Biochemist: The target is a bacterial SGNH/GDSL hydrolase family protein.

Target sequence: DLIILQGTDDDWLHGYWAGVPIGTDKTDTKTFYGAFCSAIEVIRKNNPDSKILVMTATRQCPMSGTTIRRKDTDKNKLGLTLEDYVNAQIRACSELDVPVFDAYHTDYFKPYNPAFRKASMEDGLHPNEKGHEVIMY

Starting minibinder: GKHFFFFFFLLKVQTIRATTKKEARREFRKIIRELRREAKKTGSMNNYYNLRFLLRFILREELKKAGDSGKVDLKIRIVELSTVYN

Backbone model:
């Protein structure tokens, strides 16, 4: 079985742009790096027969009407961008030997291209209404 | 105590049991169509294009693994991770 695990922008924007420190130590649970690695280990523990494939967050430039709400290049209060968290996910996947699809740097979808934005309904950051499996530690 | 909580949101579950290459391609196309409909409802089209690319890659790898038979037996779960820090 295959589990595709998607990243989000939550850690970048946590606490109204305060952000979560990234860190470099998989055991440091006060950082994004440690939290992400721990999440992977939870999935492995609960799904030992499944392969995990991580998909990073994508580029983003969400709109409210004609107004840009934010850009993935904006810095949170720690001076970090969405790309910084994407790069941390990639480093964590390498350390944990988990395949990763780098949806951010492949730039398949061009959110800054006006034609793509119009055609693709660029407000796609709304939370989905599904909440099927919740794991609390 | 704990410094964070995880929420795993199950976005899509699909079991693929195909016995030919044509059937496998059809099953993956079905998943992609369903993801497109959901992306339109939620406005997540950027995510859809990247998932579509990834699913097409997975299909290619599964067909390579299956060889001439085209047999694909795979359960796919797409999960969104949300973390809350204390």
């Amino acid at each position: 079985d295959l589990i595709i695990l998607q990243g989000t922008d939550d850690d970048w924007l946590h606490g109204y742009w305060a952000g979560v420190p990234i860190g470099t130590d998989k055991t440091d649970t006060k950082t994004f790096y440690g939290a992400f690695c721990s999440a992977i280990e939870v999935i492995r523990k609960n799904n030992p027969d499944s392969k995990i494939l991580v998909m990073t967050a994508t580029r983003q430039c969400p709109m409210s009407g004609t107004t840009i709400r934010r850009k993935d290049t904006d810095k949170n209060k720690l001076g970090l961008t969405l790309e910084d968290y994407v790069n941390a996910q990639i480093r964590a996947c390498s350390e944990l030997d988990v395949p990763v699809f780098d949806a951010y740097h492949t730039d398949y979808f061009k959110p800054y291209n006006p034609a793509f934005r119009k055609a693709s309904m660029e407000d796609g950051l709304h939370p989905n209404e599904k909440g099927h499996e919740v794991i609390m530690y | 105590g704990k410094h964070f909580f995880f929420f795993f949101f199950l976005l899509k579950v699909q079991t693929i049991r195909a016995t030919t290459k044509k059937e496998a391609r059809r099953e993956f196309r079905k998943i992609i169509r369903e993801l497109r409909r959901e992306a339109k409802k939620t406005g997540s089209m950027n995510n859809y294009y990247n998932l579509r690319f990834l699913l097409r890659f997975i299909l290619r790898e599964e067909l390579k693994k299956a060889g001439d038979s085209g047999k694909v037996d795979l359960k796919i779960r797409i999960v969104e991770l949300s973390t809350v820090y204390n």

Structural biologist: Every structure and effect here is computed, and no binding has been measured.

Biochemist: What happens with N46S, Y49V and L54D in the binder's second helix?

Structural biologist: They are expected to hurt badly. In the parent sequence, Asn46 hydrogen-bonds to target Thr58, Tyr49 rests on target Phe109, and Leu54 nestles among target Ile4, Leu53 and Phe101. The variant cannot be placed reliably. Putting a charge in that greasy patch is a plausible cause, though not an isolated one.

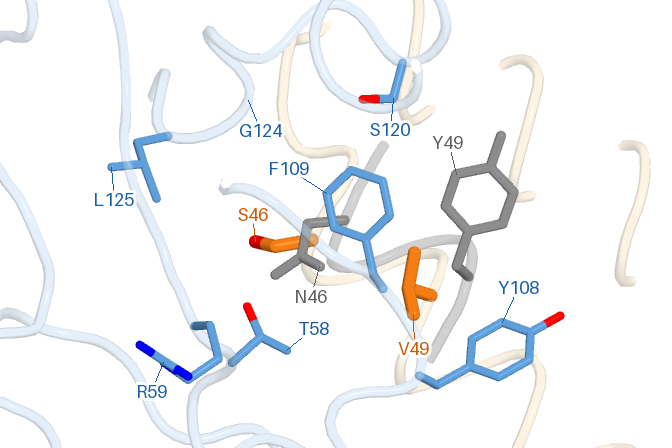
N46S and Y49V laid onto the parent's pose near target Thr58 and Phe109, with old side chains gray, new ones orange and target residues blue. The close-ups each come from a single predicted structure, whose polar contacts are dashed; the description keeps to bonds found in a majority of the models.

Biochemist: And K2G, R77W and V79T?

Structural biologist: These are expected to hurt. The binder's second strand still pairs with target Leu2, Ile4 and Gln6, but Trp77 lacks arginine's hydrogen bonds to target Asn47 and Ser50, and Thr79 gives up valine's contact with target Leu5. Gly2 only grazes the target, and the pose shifts.

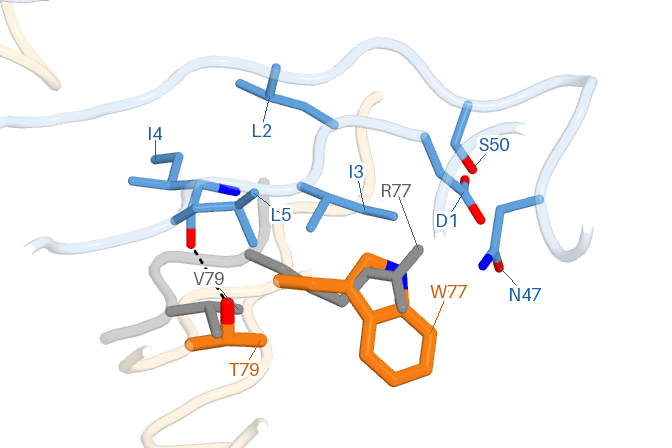
R77W and V79T by target Leu5, Asn47 and Ser50.

Biochemist: How about T20S with N50A?

Structural biologist: The pair is expected to help, and becomes the parent sequence. Loop position 20 has no steady contact either way. Helix residue Ala50 keeps asparagine's contact with target Met55 and trades target Ala103 for Phe109 as the pose shifts. A small nonpolar side chain probably suits those hydrophobic neighbors.

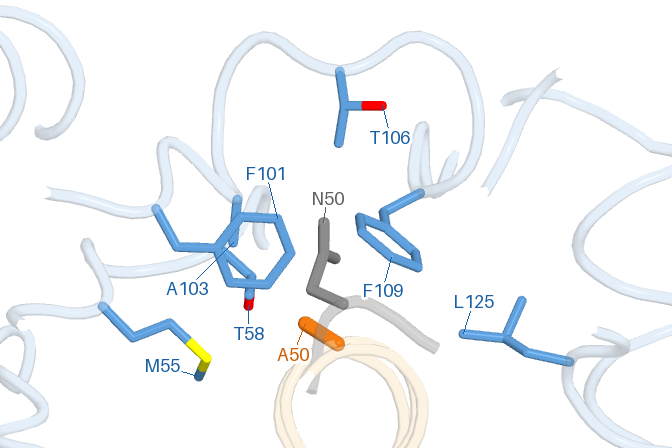
N50A near target Met55, Ala103 and Phe109.

Biochemist: What do F7Y and I58F do to that design?

Structural biologist: They are expected to hurt. Position 7 stays off the interface. Phe58 leans on target Leu2 and Leu53, whereas isoleucine only brushed Leu2 and Ile4, but binder Ala50 loses target Phe109. The ring may unsettle the helix.

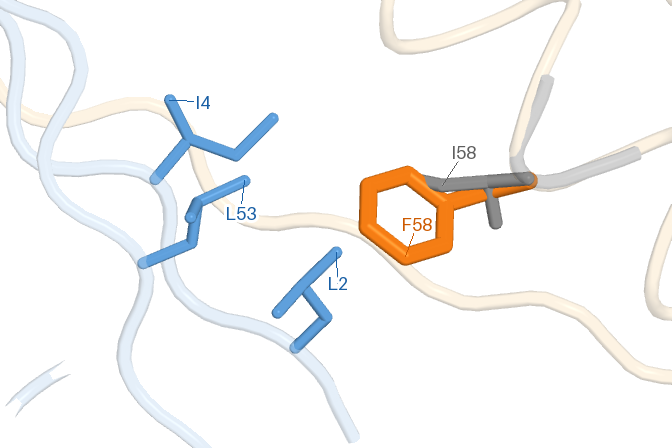
I58F beside target Leu2, Ile4 and Leu53.

Biochemist: What about K75F and I76W, in the second strand?

Structural biologist: Expect those to hurt. Phe75 cannot form lysine's salt bridge with target Asp1, although binder Arg77 picks one up. Trp76 keeps isoleucine's contact with target Leu2 but loses Ile4, so the larger side chain may fit less well.

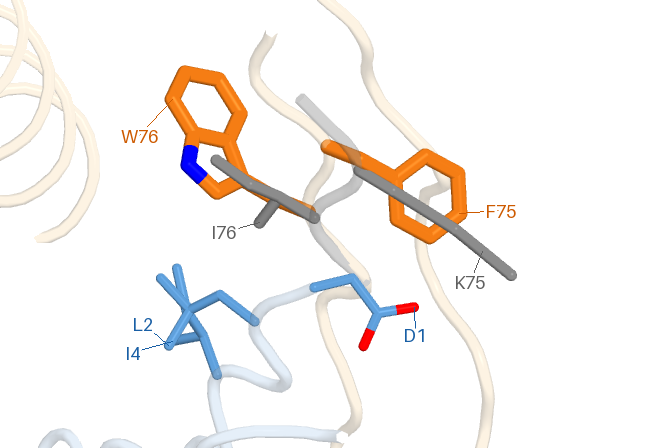
K75F and I76W by target Asp1, Leu2 and Ile4.

Biochemist: And L55E, R77I and E80D?

Structural biologist: That set is expected to hurt severely. No dependable pose emerges. In the parent sequence, Leu55 skims target Ile4 and Glu80 lies against target Gln6 and Thr8. Isoleucine cannot replace Arg77's side-chain hydrogen bonds, but any of the mutations could be responsible.

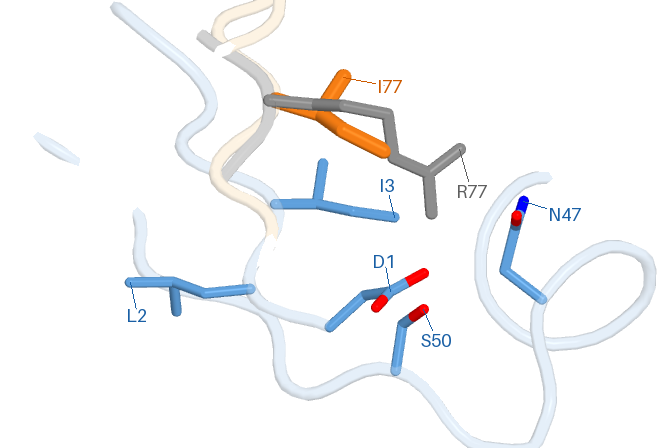
R77I near target Ile3, Asn47 and Ser50.

Biochemist: Suppose L55E comes with F7V and R52L?

Structural biologist: This design is expected to hurt greatly. Leu52 loses arginine's hydrogen bonds to the backbone of target Gly124 and Leu125, while Val7 and Glu55 make no steady contact. Both designs with Glu55 fare poorly, hinting that a charge is unwelcome near target Ile4.

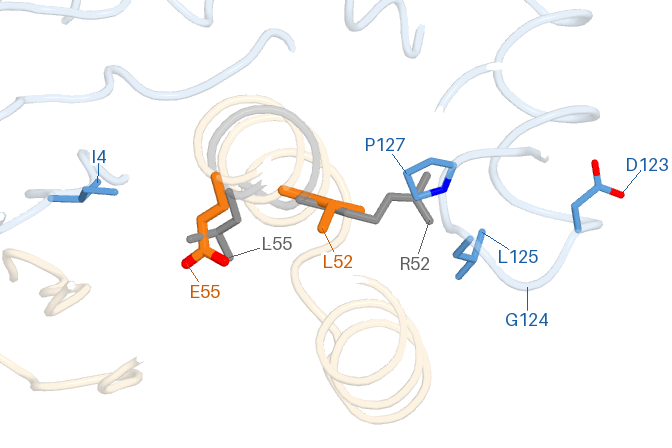
R52L and L55E with target Ile4, Gly124 and Leu125.

Biochemist: What comes of F6M, S44K and V79F?

Structural biologist: Together they are expected to help, giving a new parent sequence. In the first strand, Phe6 had no steady contact in the outgoing parent, whereas Met6 settles against target Phe32, Ala35, Phe36 and Ala39. Its flexibility may let it follow that helical surface. Phe79 meets target Ile3 and Leu5, as valine did, and position 44 stays clear.

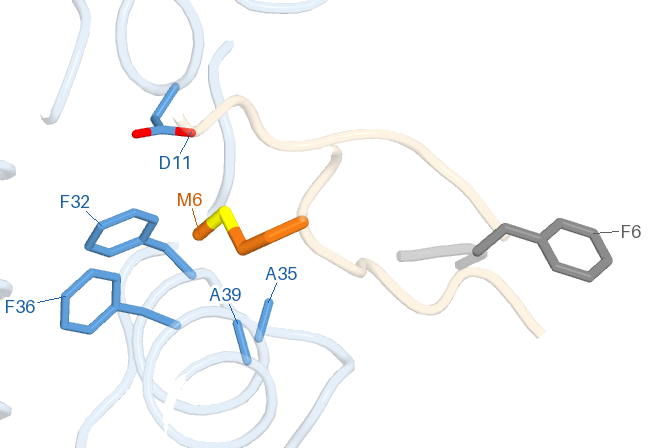
F6M near target Phe32, Ala35, Phe36 and Ala39, with the old binder laid onto the new pose.

Biochemist: Then R77W, I78L and F79I?

Structural biologist: They are expected to hurt. Trp77 hydrogen-bonds to target Asp1 but again forfeits target Asn47 and Ser50. Leu78 preserves the contact with target Ile4, while Ile79 loses target Ile3. The backbone pairing survives, so the cost probably lies in the side chains.

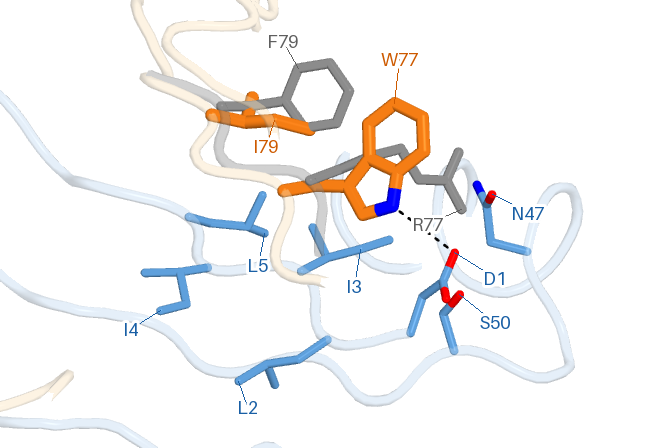
R77W and F79I by target Asp1, Ile3, Asn47 and Ser50.

Biochemist: How do F8D, N47D and T83Q fare?

Structural biologist: They are expected to hurt a great deal. Asp8 abandons phenylalanine's hydrophobic patch of target Leu5, Ala39 and Ile43, a poor setting for a carboxylate. Binder Asp47 adds a hydrogen bond to target Gln6, but Gln83 loses threonine's backbone bonds to target Asp11 and His14, and the pose moves.

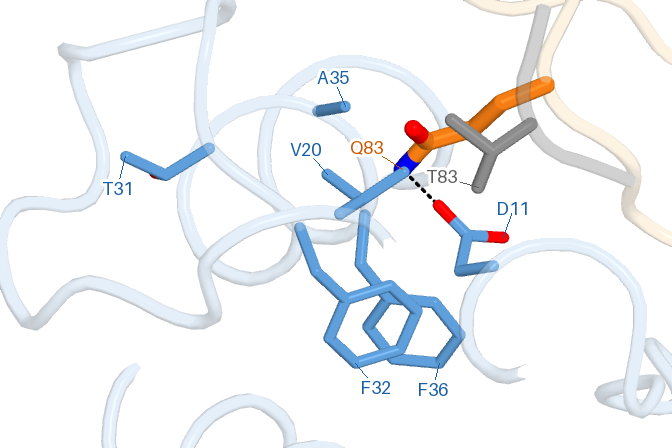
T83Q near target Asp11 and Val20.

Biochemist: What about M6I and F8L?

Structural biologist: Little change is expected, so the parent sequence stays. Ile6 retains target Ala35 and Ala39 but not Phe32 or Phe36, and Leu8 retains only target Ile43. These sites seem to tolerate less contact when both stay hydrophobic.

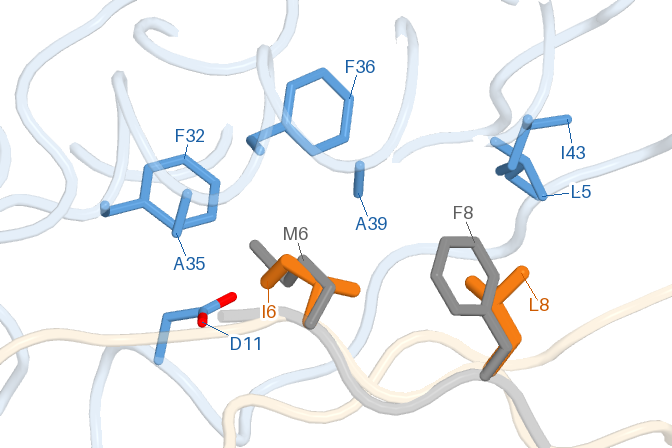
M6I and F8L facing target Ala35, Ala39 and Ile43.

Biochemist: And M6F, F53N and F79V?

Structural biologist: This combination is expected to hurt. Phe6 loses target Phe32, and Val79 loses target Ile3. On the helix, Asn53 gives up phenylalanine's contacts with target Phe101 and Val134, probably being too small and polar for them.

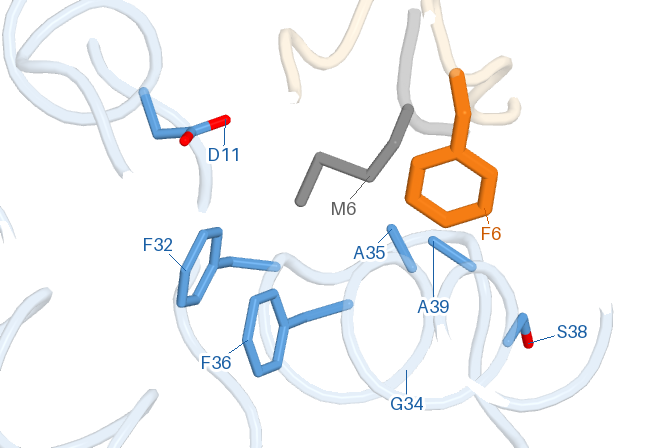
M6F near target Phe32, Ala35, Phe36 and Ala39.

Biochemist: What follows from L51I, F57Y and I58V?

Structural biologist: They are expected to make little difference, and are not kept. Ile51 holds target Met55 and adds Ile4, Val58 still meets target Leu2, and Tyr57 loses only a glancing touch on target Met136. These conservative swaps largely preserve the helix's hydrophobic face.

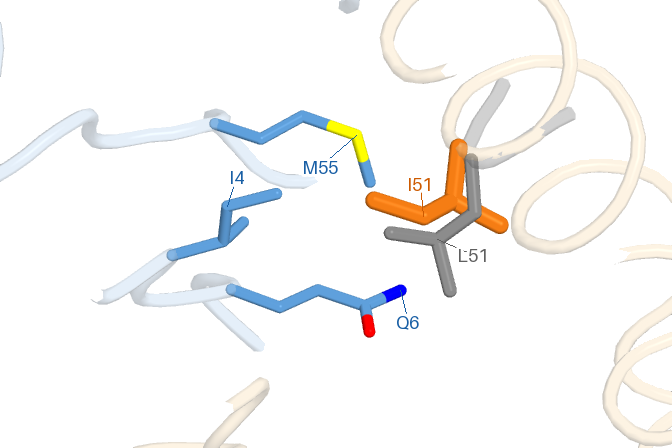
L51I beside target Ile4 and Met55.

Biochemist: How about Y49L, L51N and L74I?

Structural biologist: These are expected to hurt sharply. Leu49 keeps target Phe109 and gains Phe116, but loses tyrosine's contacts with target His126 and Pro127. Asn51 exchanges target Met55 for a hydrogen bond to target Gln6, perhaps a poor trade for nonpolar contact. Position 74 still just brushes target Leu2.

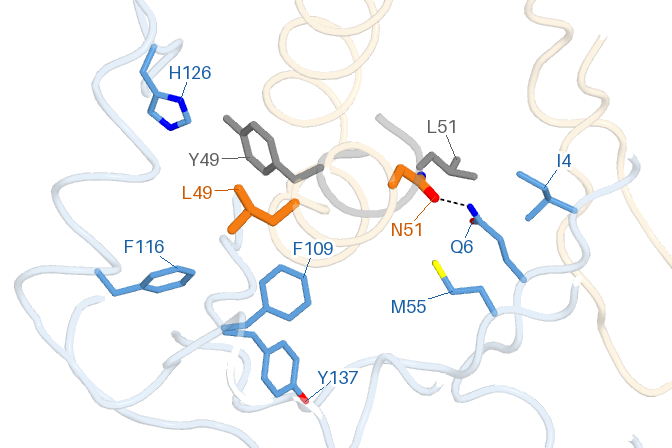
Y49L and L51N with target Gln6, Met55, Phe109 and His126.

Biochemist: And K2V, L11F and L81Y?

Structural biologist: They are expected to hurt. Tyr81 keeps leucine's contacts with target Leu5 and Phe36 and adds others, including a hydrogen bond to target Gln89. Positions 2 and 11 contribute little before or after. The contacts don't explain this result.

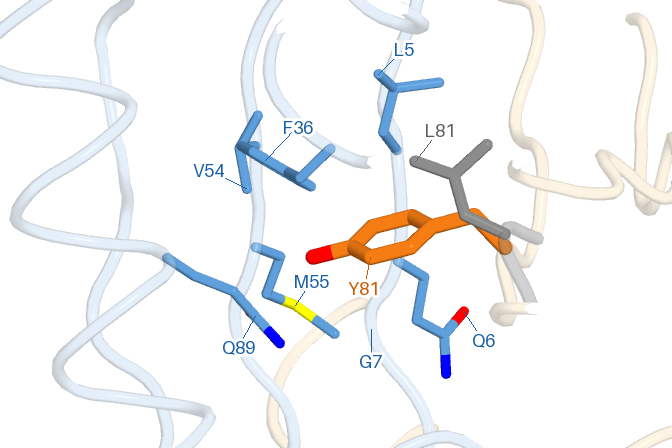
L81Y among target Leu5, Phe36 and Gln89.

Biochemist: What about A50N, R52K and F79V?

Structural biologist: Expect them to hurt substantially. Asn50 touches target Thr58 and Ala103 instead of Phe109, and Val79 again loses target Ile3. Position 52 has no steady contact here as arginine or lysine. Two mutations undo parts of earlier gains, which supports Ala50 and Phe79 without separating their effects.

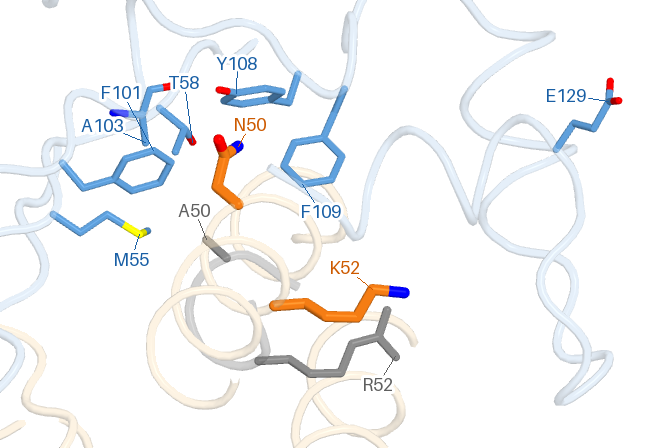
A50N and R52K with target Met55, Thr58, Ala103 and Phe109.

Biochemist: How do L51Y, L81T and V84H compare?

Structural biologist: They are expected to be about neutral, leaving the parent sequence in place. Tyr51 hydrogen-bonds to target Gln6 and, unlike asparagine, keeps target Met55. Thr81 swaps contact with target Leu5 and Phe36 for a hydrogen bond to the target Gln6 backbone. His84, like valine, skims target His14. Gains and losses may cancel.

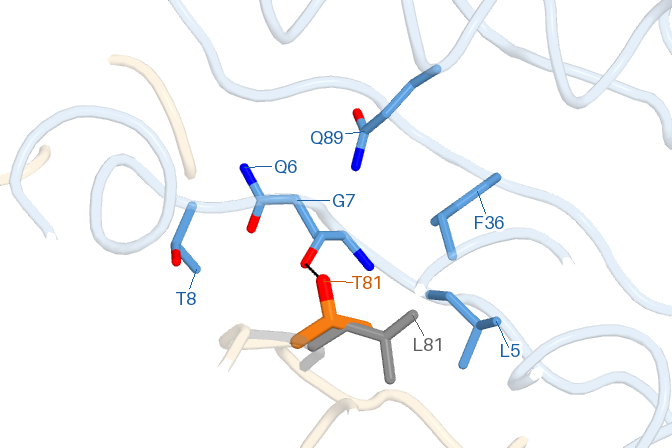
L81T near target Leu5, Gln6 and Phe36.

Biochemist: And F4A, L81I and T83S?

Structural biologist: They are expected to help, and are carried forward. Ala4 sheds target Val20, Pro21 and Lys30 but keeps Thr31 and its backbone bond to Thr29. Ile81 retains target Leu5 and Phe36, and Ser83 still bonds to target Asp11 while releasing His14 and Val20. Elsewhere, binder Tyr49 gains a hydrogen bond to the target Gly124 backbone. Smaller side chains may let the binder settle better, but no single mutation can be credited.

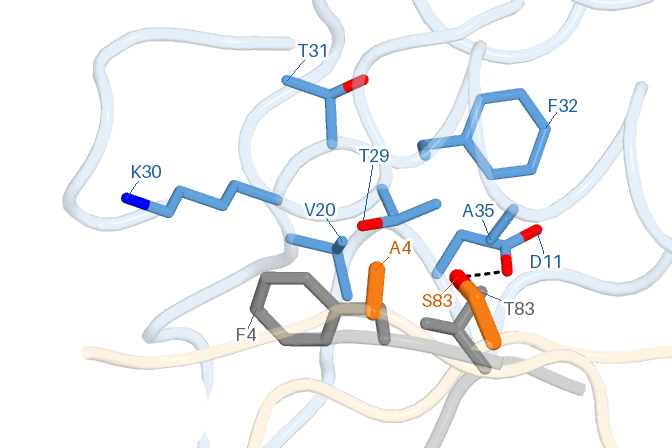
F4A and T83S with target Asp11, Val20, Thr29 and Thr31.

Biochemist: Which design comes out best overall?

Structural biologist: That one, carrying F4A, F6M, T20S, S44K, N50A, V79F, L81I and T83S. It is predicted to be far better than the start, with a confidently modelled interface.

Final sequence: GKHAFMFFFLLKVQTIRATSKKEARREFRKIIRELRREAKKTGKMNNYYALRFLLRFILREELKKAGDSGKVDLKIRIFEISSVYN

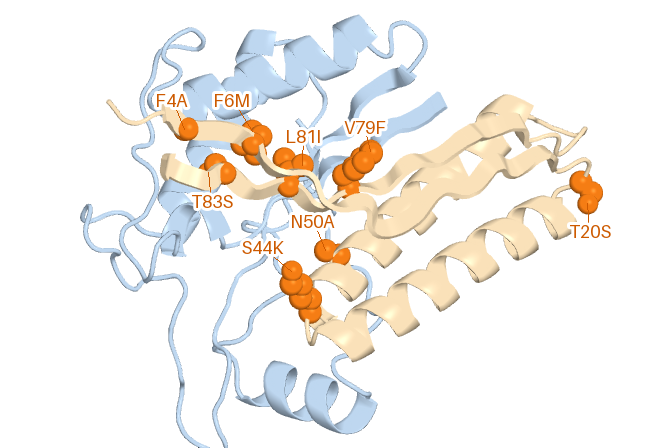
The final complex, with the target pale blue, the binder pale orange and side chains that differ from the start as orange spheres.

Biochemist: So what does this target want from a binder?

Structural biologist: The predictions favor a binder strand, positions 75 to 81, pairing with target Leu2, Ile4 and Gln6. Along it they favor Lys75 near target Asp1, Arg77 reaching target Asn47 and Ser50, Phe79 over target Ile3 and Leu5, and a medium aliphatic residue at 81, though threonine seems tolerated. Just beyond, a small hydroxyl side chain at 83 suits target Asp11.

On the first strand, they favor a small residue at 4 and hydrophobic ones at 6 and 8, facing the target helix from Phe32 to Ile43. On the binder's helix, they favor Tyr49, a small Ala50, and hydrophobic bulk at 51, 53 and 54, covering target Met55, Phe101 and Phe109.

They disfavor acids at binder positions 8, 54 and 55, asparagine at 50, 51 and 53, replacing Arg77, and large aromatics at 58, 76 and 81. Each preference is inferred from mutations made in combination, and extra contacts alone do not make a better design.